# Designing a nanobody against a CBM2 domain

The target is a CBM2 domain-containing protein from Actinomycetes, CBM2 being a family of carbohydrate-binding modules.

Target sequence: MSYAVVGQWNGGFQADVRVTAGSAPIRGWTVRWTYANGQTVAQSWSATITSSGSSVTATNVAYNGSLGAGASTTFGLIGSWTGSNTAPTPTCTATT

Starting nanobody (VHH) sequence: DVQLVESGGGLVQPGGSLRLSCAASGFTSSIKPMGWFRQAPGKEREFIGSIQSSNGRTFYAVSEKGRFTISRDNSKNTLYLQMNSLRPEDTAVYYCAAFALLGGRNRLYWGQGTLVTVSS

Folding the sequences together gives this model.
């Protein structure tokens, strides 16, 4: 499970988020994180993203929710930031 | 290989309009946003906005203020930037950008840029 800021400019950033299945295959995934600096998600791809305050929830789309054991998929986003842009630590839950 | 080629830059008077084009090639069938950035002399590269190819939704940086319109021709992988009410502070090299998945990672790709000069 990783979240990386792969590009940053004044007021905006691009992040790359990788989801990796554990020892068992999964049929869907949900990733959650909390932004500490008031960041927001402006656009996303390969995931459905919803936000509540600083909390972000990303769920798989139709074609990338099923992962074999140890397999990975990636989604991306464009976000907004001011002042600071600290990368959060995401958590992942799976659907079996 | 991935290639982005901008065109349409030039000299324009304040208050004028200009339309930029960006031709993209070498991208896979992945649906990813494309967008525009600009860099004025001595300044950091600034995000203008982006458009998702799958649904045509656009996002504009707050500083843009509705003078610019981004559109895309999905059949040609061509991105457009319509700039209206141009001001001297809009003088910059304008870059096309693609947010593409390559090698299993999402990355940001740039064109060579096209110069827009708004005379003062």

The site lies mostly on the target's β-strands. It offers hydrophobic surface at Trp9, Trp45 and Ile78, polar groups at Gln14, Gln43 and Thr74, and opposite charges at Asp16 and Arg18. The nanobody meets it with framework residues and all three binding loops, CDR1 to CDR3. Numbering is sequential along each chain and follows no antibody scheme.

All structures and binding effects here are computed predictions, not measurements. Each variant is made from the current lead, initially the starting design, and compared with it. Substitutions are always in the binder.

## 1. Positions 33 and 105

Proline 33 to leucine with arginine 105 to serine is worth a look, because the pair is predicted to impair binding. In the lead, Pro33 of CDR1 rests against target Trp45 and Ile78, and Arg105 of CDR3 forms a salt bridge with target Asp16. Leucine may crowd the first site, and serine cannot supply the charge at the second. The variant has no reliable modelled pose, so both explanations are inferences.

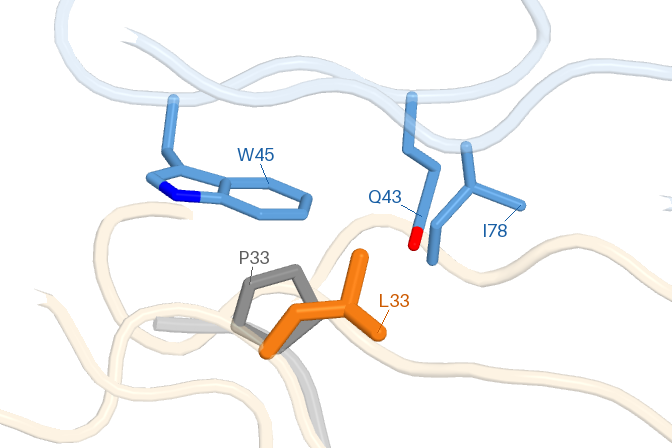
Proline 33 to leucine, overlaid on the lead's pose, with the old side chain gray, the new one orange, and target Gln43, Trp45 and Ile78 blue. Here and below, any dashes link polar atoms that lie close in one sampled model; a bond that most other predictions lack is treated as absent in the text.

## 2. Position 108

Note: leucine 108 to phenylalanine is expected to weaken the complex. Leu108 in CDR3 lies against target Trp9. An aromatic ring might seem a natural partner for tryptophan, but it is larger and flatter than leucine and may fit the space poorly. Where the ring would sit remains uncertain.

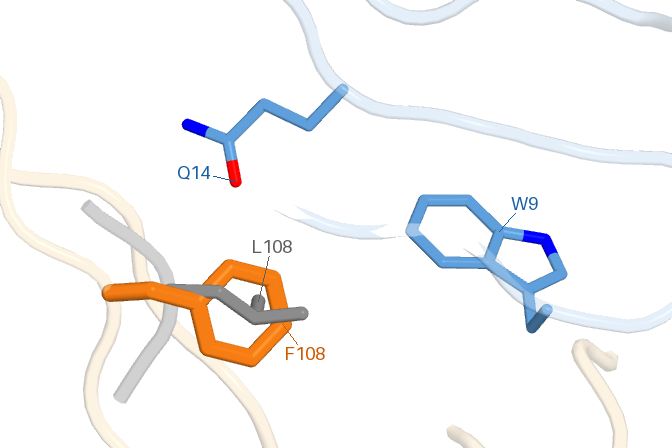
Leucine 108 to phenylalanine, overlaid on the lead's pose, with target Trp9 and Gln14.

## 3. Positions 99 and 108

The variant assessed here carries phenylalanine 99 to leucine and leucine 108 to histidine, and its predicted binding is weaker than the current lead's. Phe99 in CDR3 spans target Trp9, Gln14, Trp45 and Ile78. Leucine probably covers less of this patch, while histidine adds polarity beside Trp9. The new contacts are unresolved, and the two effects cannot be separated.

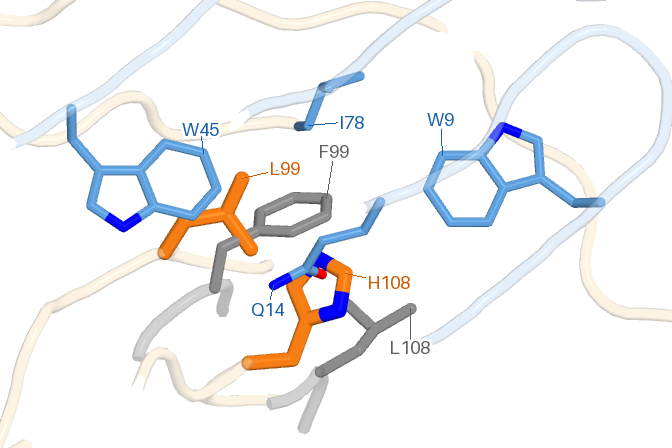
Phenylalanine 99 to leucine and leucine 108 to histidine, with target Trp9, Gln14, Trp45 and Ile78.

## 4. Positions 99 and 108

Phenylalanine 99 to tyrosine with leucine 108 to arginine deserves a look, because it impairs modelled binding. Both original residues contact target Trp9. Tyrosine keeps the ring but adds a hydroxyl, and arginine brings a charge. Burying such groups without partners is costly, which may explain the result, although no dependable pose shows it.

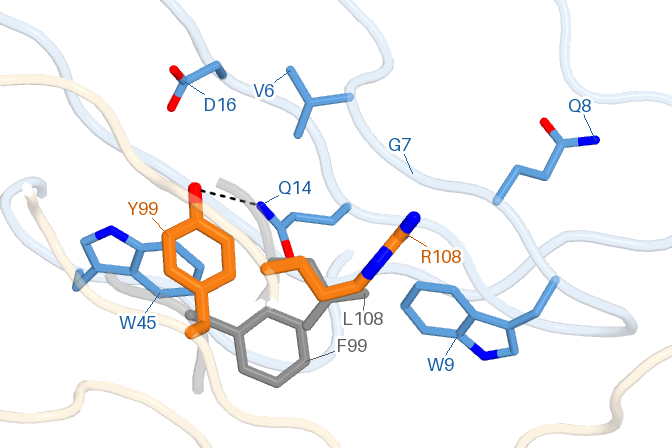
Phenylalanine 99 to tyrosine and leucine 108 to arginine, with target residues including Trp9, Gln14, Asp16 and Trp45.

## 5. Position 52

Note that glutamine 52 to tyrosine is expected to weaken the complex. Gln52 in CDR2 hydrogen-bonds to the backbone of target Ser44. The variant cannot be placed with confidence, but a bulky, rigid ring may be hard to accommodate so close to the target's main chain.

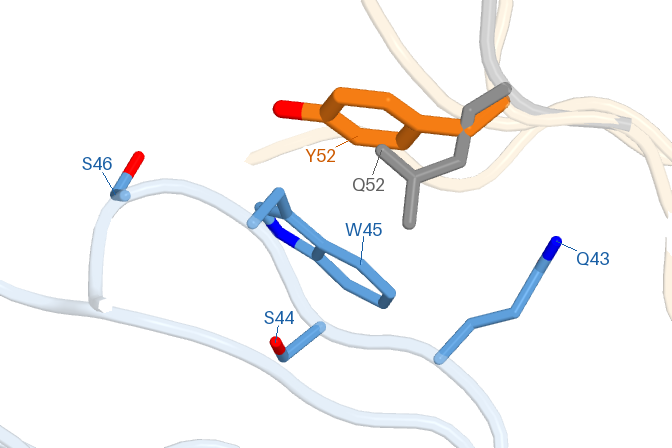
Glutamine 52 to tyrosine, overlaid on the lead's pose, with target Gln43, Ser44, Trp45 and Ser46.

## 6. Position 59

For the phenylalanine 59 to aspartate variant, computed binding is weaker than that of the current lead. Phe59 in CDR2 covers target Ala42 and Gln43. Aspartate is short, charged and prefers water, so it presumably gives up this packing, though its own position is uncertain.

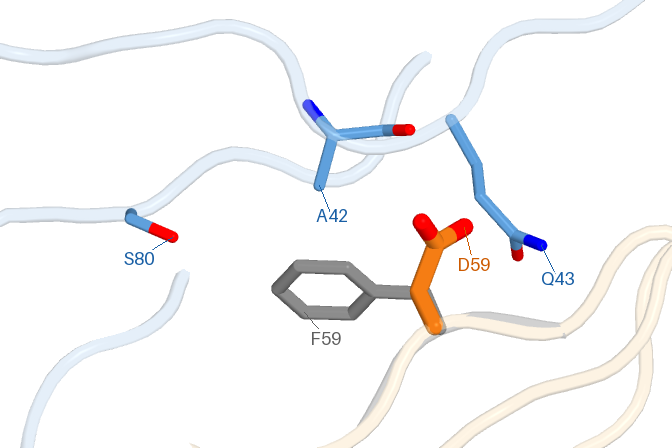
Phenylalanine 59 to aspartate, overlaid on the lead's pose, with target Ala42, Gln43 and Ser80.

## 7. Positions 57 and 99

Arginine 57 to threonine with phenylalanine 99 to aspartate merits attention, because it is predicted to impair binding severely. Arg57 in CDR2 bonds to target Gln43 through its own backbone, as threonine could in principle. The likelier cause is a charge replacing the ring between the target's tryptophans, but neither substitution is tested alone and no clear pose emerges.

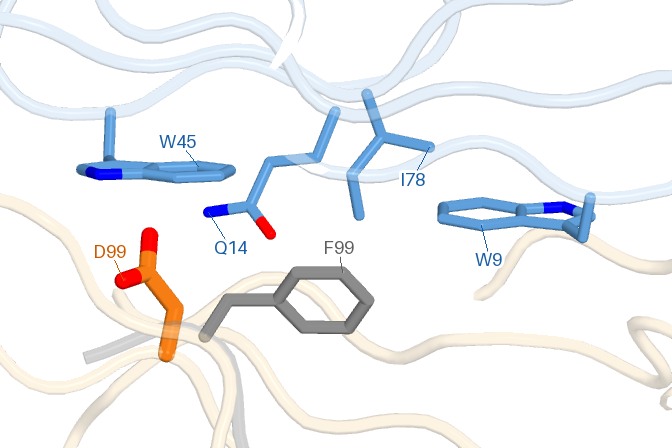
Phenylalanine 99 to aspartate, overlaid on the lead's pose, with target Trp9, Gln14, Trp45 and Ile78.

## 8. Position 105

Note: arginine 105 to serine, now on its own, is expected to weaken the complex. Arg105 pairs with target Asp16 but also lies near the like charge of target Arg18. Serine, whose contacts are unresolved, would remove both attraction and repulsion, so arginine appears to be a net benefit in this lead. This substitution could also account for the loss in variant 1, leaving the effect of leucine at 33 unknown.

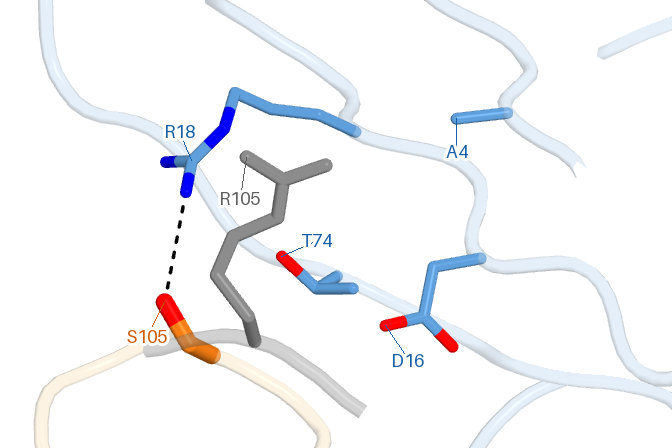
Arginine 105 to serine, with target Ala4, Asp16, Arg18 and Thr74.

## 9. Positions 33 and 58

Here the variant combines proline 33 to glutamate with threonine 58 to isoleucine, and its predicted binding is far weaker than the current lead's. Pro33 sits against target Trp45 and Ile78, whereas Thr58 in CDR2 only grazes target Gln43. A carboxylate on hydrophobic surface is a plausible cause, but without a trustworthy pose or separate variants, the isoleucine may share the blame.

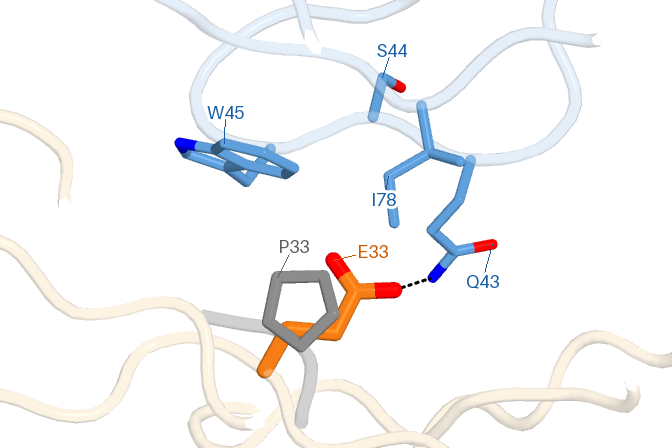
Proline 33 to glutamate, with target Gln43, Ser44, Trp45 and Ile78.

## 10. Position 99

Phenylalanine 99 to asparagine is worth examining, because it impairs predicted binding with no other substitution present. A small polar amide is unlikely to replace the ring's packing across target Trp9, Gln14, Trp45 and Ile78. Although the new geometry is uncertain, this variant isolates the value of Phe99.

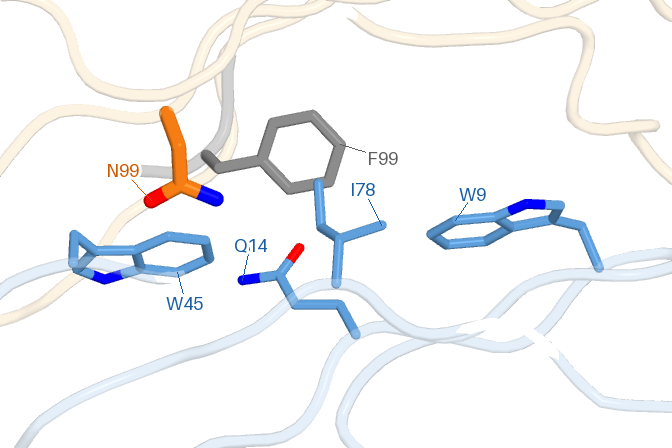
Phenylalanine 99 to asparagine, with target Trp9, Gln14, Trp45 and Ile78.

## 11. Positions 99 and 108

Note that phenylalanine 99 to leucine with leucine 108 to isoleucine is expected to weaken the complex. Both positions flank target Trp9 in the lead and both stay hydrophobic, yet the model finds no convincing arrangement. Hydrophobicity alone seems insufficient, and size or shape probably matters at one or both positions.

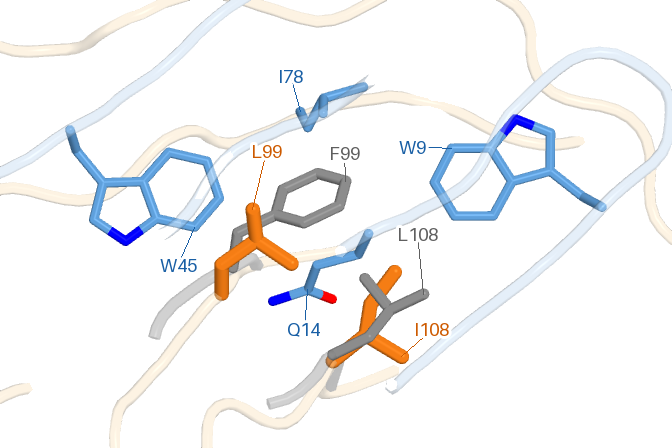
Phenylalanine 99 to leucine and leucine 108 to isoleucine, overlaid on the lead's pose, with target Trp9, Gln14, Trp45 and Ile78.

## 12. Positions 57 and 108

Arginine 57 to tyrosine with leucine 108 to proline is worth a look, because it impairs computed binding. At stake are Arg57's backbone hydrogen bond to target Gln43 and Leu108's contact with target Trp9. Proline restricts the backbone and could reshape CDR3, but the pose is undetermined and the tyrosine may also contribute.

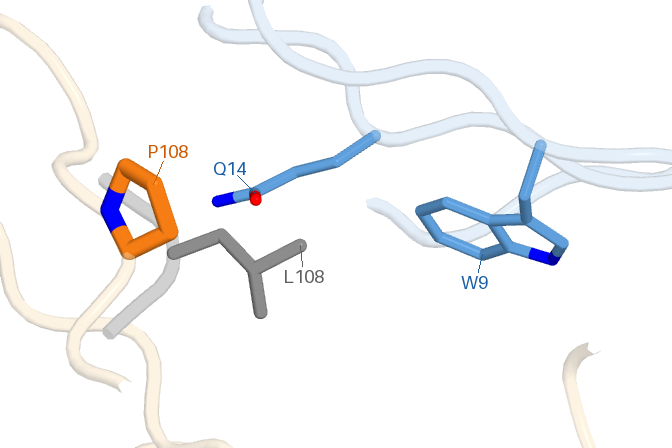
Leucine 108 to proline, overlaid on the lead's pose, with target Trp9 and Gln14.

## 13. Position 104

Note: glycine 104 to serine is expected to weaken the complex. The backbone of Gly104 in CDR3 hydrogen-bonds to target Arg18 and Thr74. Glycine permits close approaches and backbone angles that other residues resist, so even a small side chain may disturb these bonds. The variant's structure is too uncertain to confirm this.

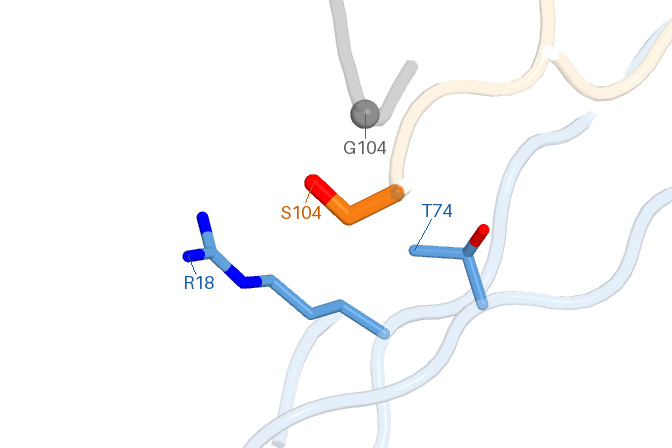
Glycine 104 to serine, with target Arg18 and Thr74.

## 14. Positions 99 and 108

With phenylalanine 99 to isoleucine and leucine 108 to aspartate, predicted binding is far weaker than that of the current lead. Two partners of target Trp9 change together, one losing its ring and the other becoming charged. No reliable pose results, but poorer packing combined with the cost of stripping water from aspartate could explain so large a loss.

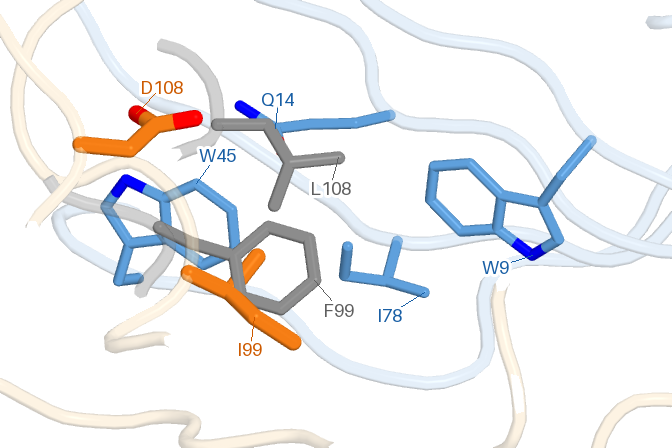
Phenylalanine 99 to isoleucine and leucine 108 to aspartate, with target Trp9, Gln14, Trp45 and Ile78.

## 15. Position 53

Serine 53 to valine deserves a look, because it greatly improves predicted binding. Neither residue makes a persistent contact with the target, so direct contacts do not explain the gain. One possibility is that β-branched valine steadies CDR2 in a suitable shape. This variant becomes the current lead, and Val53 is carried forward.

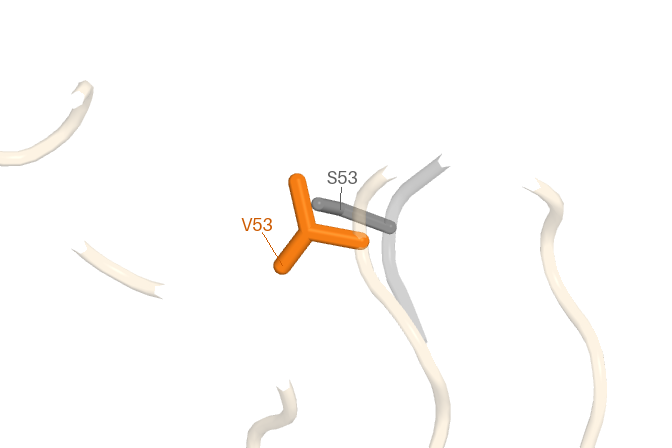
Serine 53 to valine, with no target residue close enough to be drawn.

## 16. Positions 33 and 52

Note: proline 33 to alanine with glutamine 52 to leucine is expected to strengthen the complex. Ala33 only brushes target Trp45 and Ile78, against which proline packs. Leu52 gives up glutamine's hydrogen bond to the target Ser44 backbone, keeps its packing against Gln43 and adds contact with Trp45. Elsewhere, the backbone of binder Arg107 gains a hydrogen bond to target Gln14.

Leucine may take over coverage of Trp45 as position 33 shrinks, but the credit belongs to the pair. Both substitutions join Val53 in the current lead.

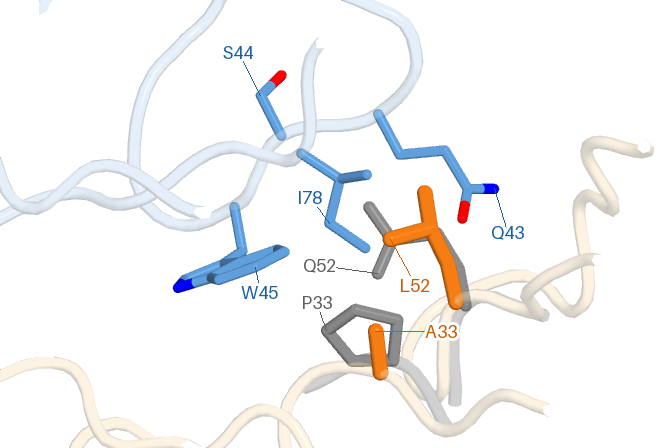
Glutamine 52 to leucine and proline 33 to alanine, with target Gln43, Ser44, Trp45 and Ile78.

## 17. Positions 59 and 108

The variant assessed here carries phenylalanine 59 to threonine and leucine 108 to tryptophan, and its modelled binding is far weaker than the current lead's. In that lead, Phe59 still covers target Ala42 and Gln43, while Leu108 makes only light contact with target Gly7, Trp9 and Gln14. Threonine may be too small and tryptophan too large, in keeping with variants 6 and 2, though neither can be placed reliably.

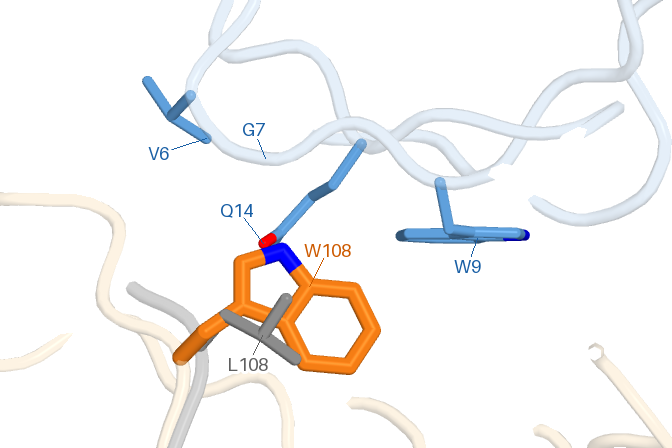
Leucine 108 to tryptophan, overlaid on the lead's pose, with target Val6, Gly7, Trp9 and Gln14.

## 18. Positions 50 and 106

Serine 50 to asparagine with asparagine 106 to histidine merits attention, because it sharply impairs predicted binding. Locally, much is preserved. Asn50 in CDR2 keeps the hydrogen bond to target Gln43. His106 in CDR3 retains the hydrogen bonds and packing with target Asp16 and Trp45, and adds packing against Thr74, Phe75 and Gly76, but loses the bond to the Phe75 backbone.

Its neighbours also let go: binder Leu101 no longer packs against target Thr74, and backbone hydrogen bonds vanish between Gly104 and target Thr74 and between Arg107 and target Gln14. The larger histidine may displace the loop, although a role for Asn50 cannot be excluded. Neither substitution is kept.

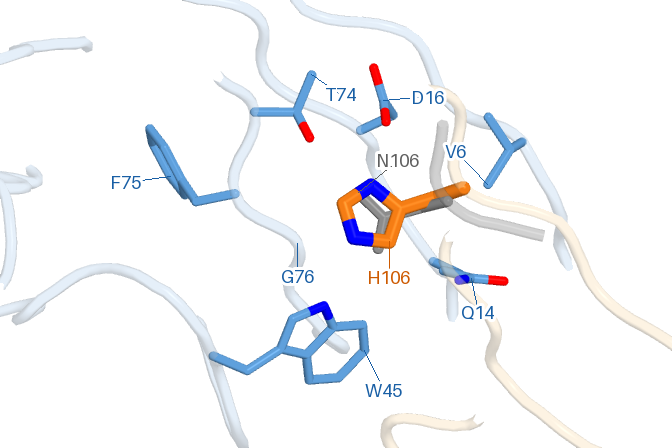
Asparagine 106 to histidine, with target residues including Asp16, Trp45, Thr74, Phe75 and Gly76.

## What the target wants from a binder

The best design overall is variant 16, which carries proline 33 to alanine, glutamine 52 to leucine and serine 53 to valine. Its interface is modelled with confidence, and its predicted binding is far stronger than that of the starting design.

Final sequence: DVQLVESGGGLVQPGGSLRLSCAASGFTSSIKAMGWFRQAPGKEREFIGSILVSNGRTFYAVSEKGRFTISRDNSKNTLYLQMNSLRPEDTAVYYCAAFALLGGRNRLYWGQGTLVTVSS

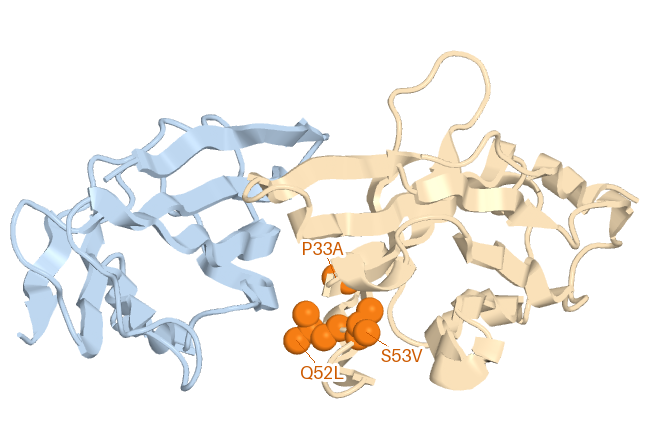
The final complex, with the target pale blue, the binder pale orange and the side chains that differ from the start as orange spheres.

The predictions favor well-fitted hydrophobic cover for the target's tryptophans. Binder Phe99 reaches both, framework Phe37 and Phe47 meet Trp9, and Lys32 and Leu52 meet Trp45. Phenylalanine is also preferred at 59, over target Ala42 and Gln43. Alanine at 33 and leucine at 52 are favored together, as is valine at 53 despite its lack of steady contact.

On the polar part of the site, the predictions favor compact binder residues that preserve hydrogen bonds: Gly104 against target Arg18 and Thr74, and Asn106 against target Asp16, Trp45 and Phe75. Binder Ser50 and the Arg57 backbone hold target Gln43. Arginine is preferred to serine at 105 in the starting design, although its salt bridge is absent from the final model.

The predictions argue against bulky rings at 52 or 108, serine at 104, and small polar replacements for Phe59 or Phe99. Charges at 33, 99 or 108 and histidine at 106 also look unfavorable, though that evidence comes only from paired substitutions.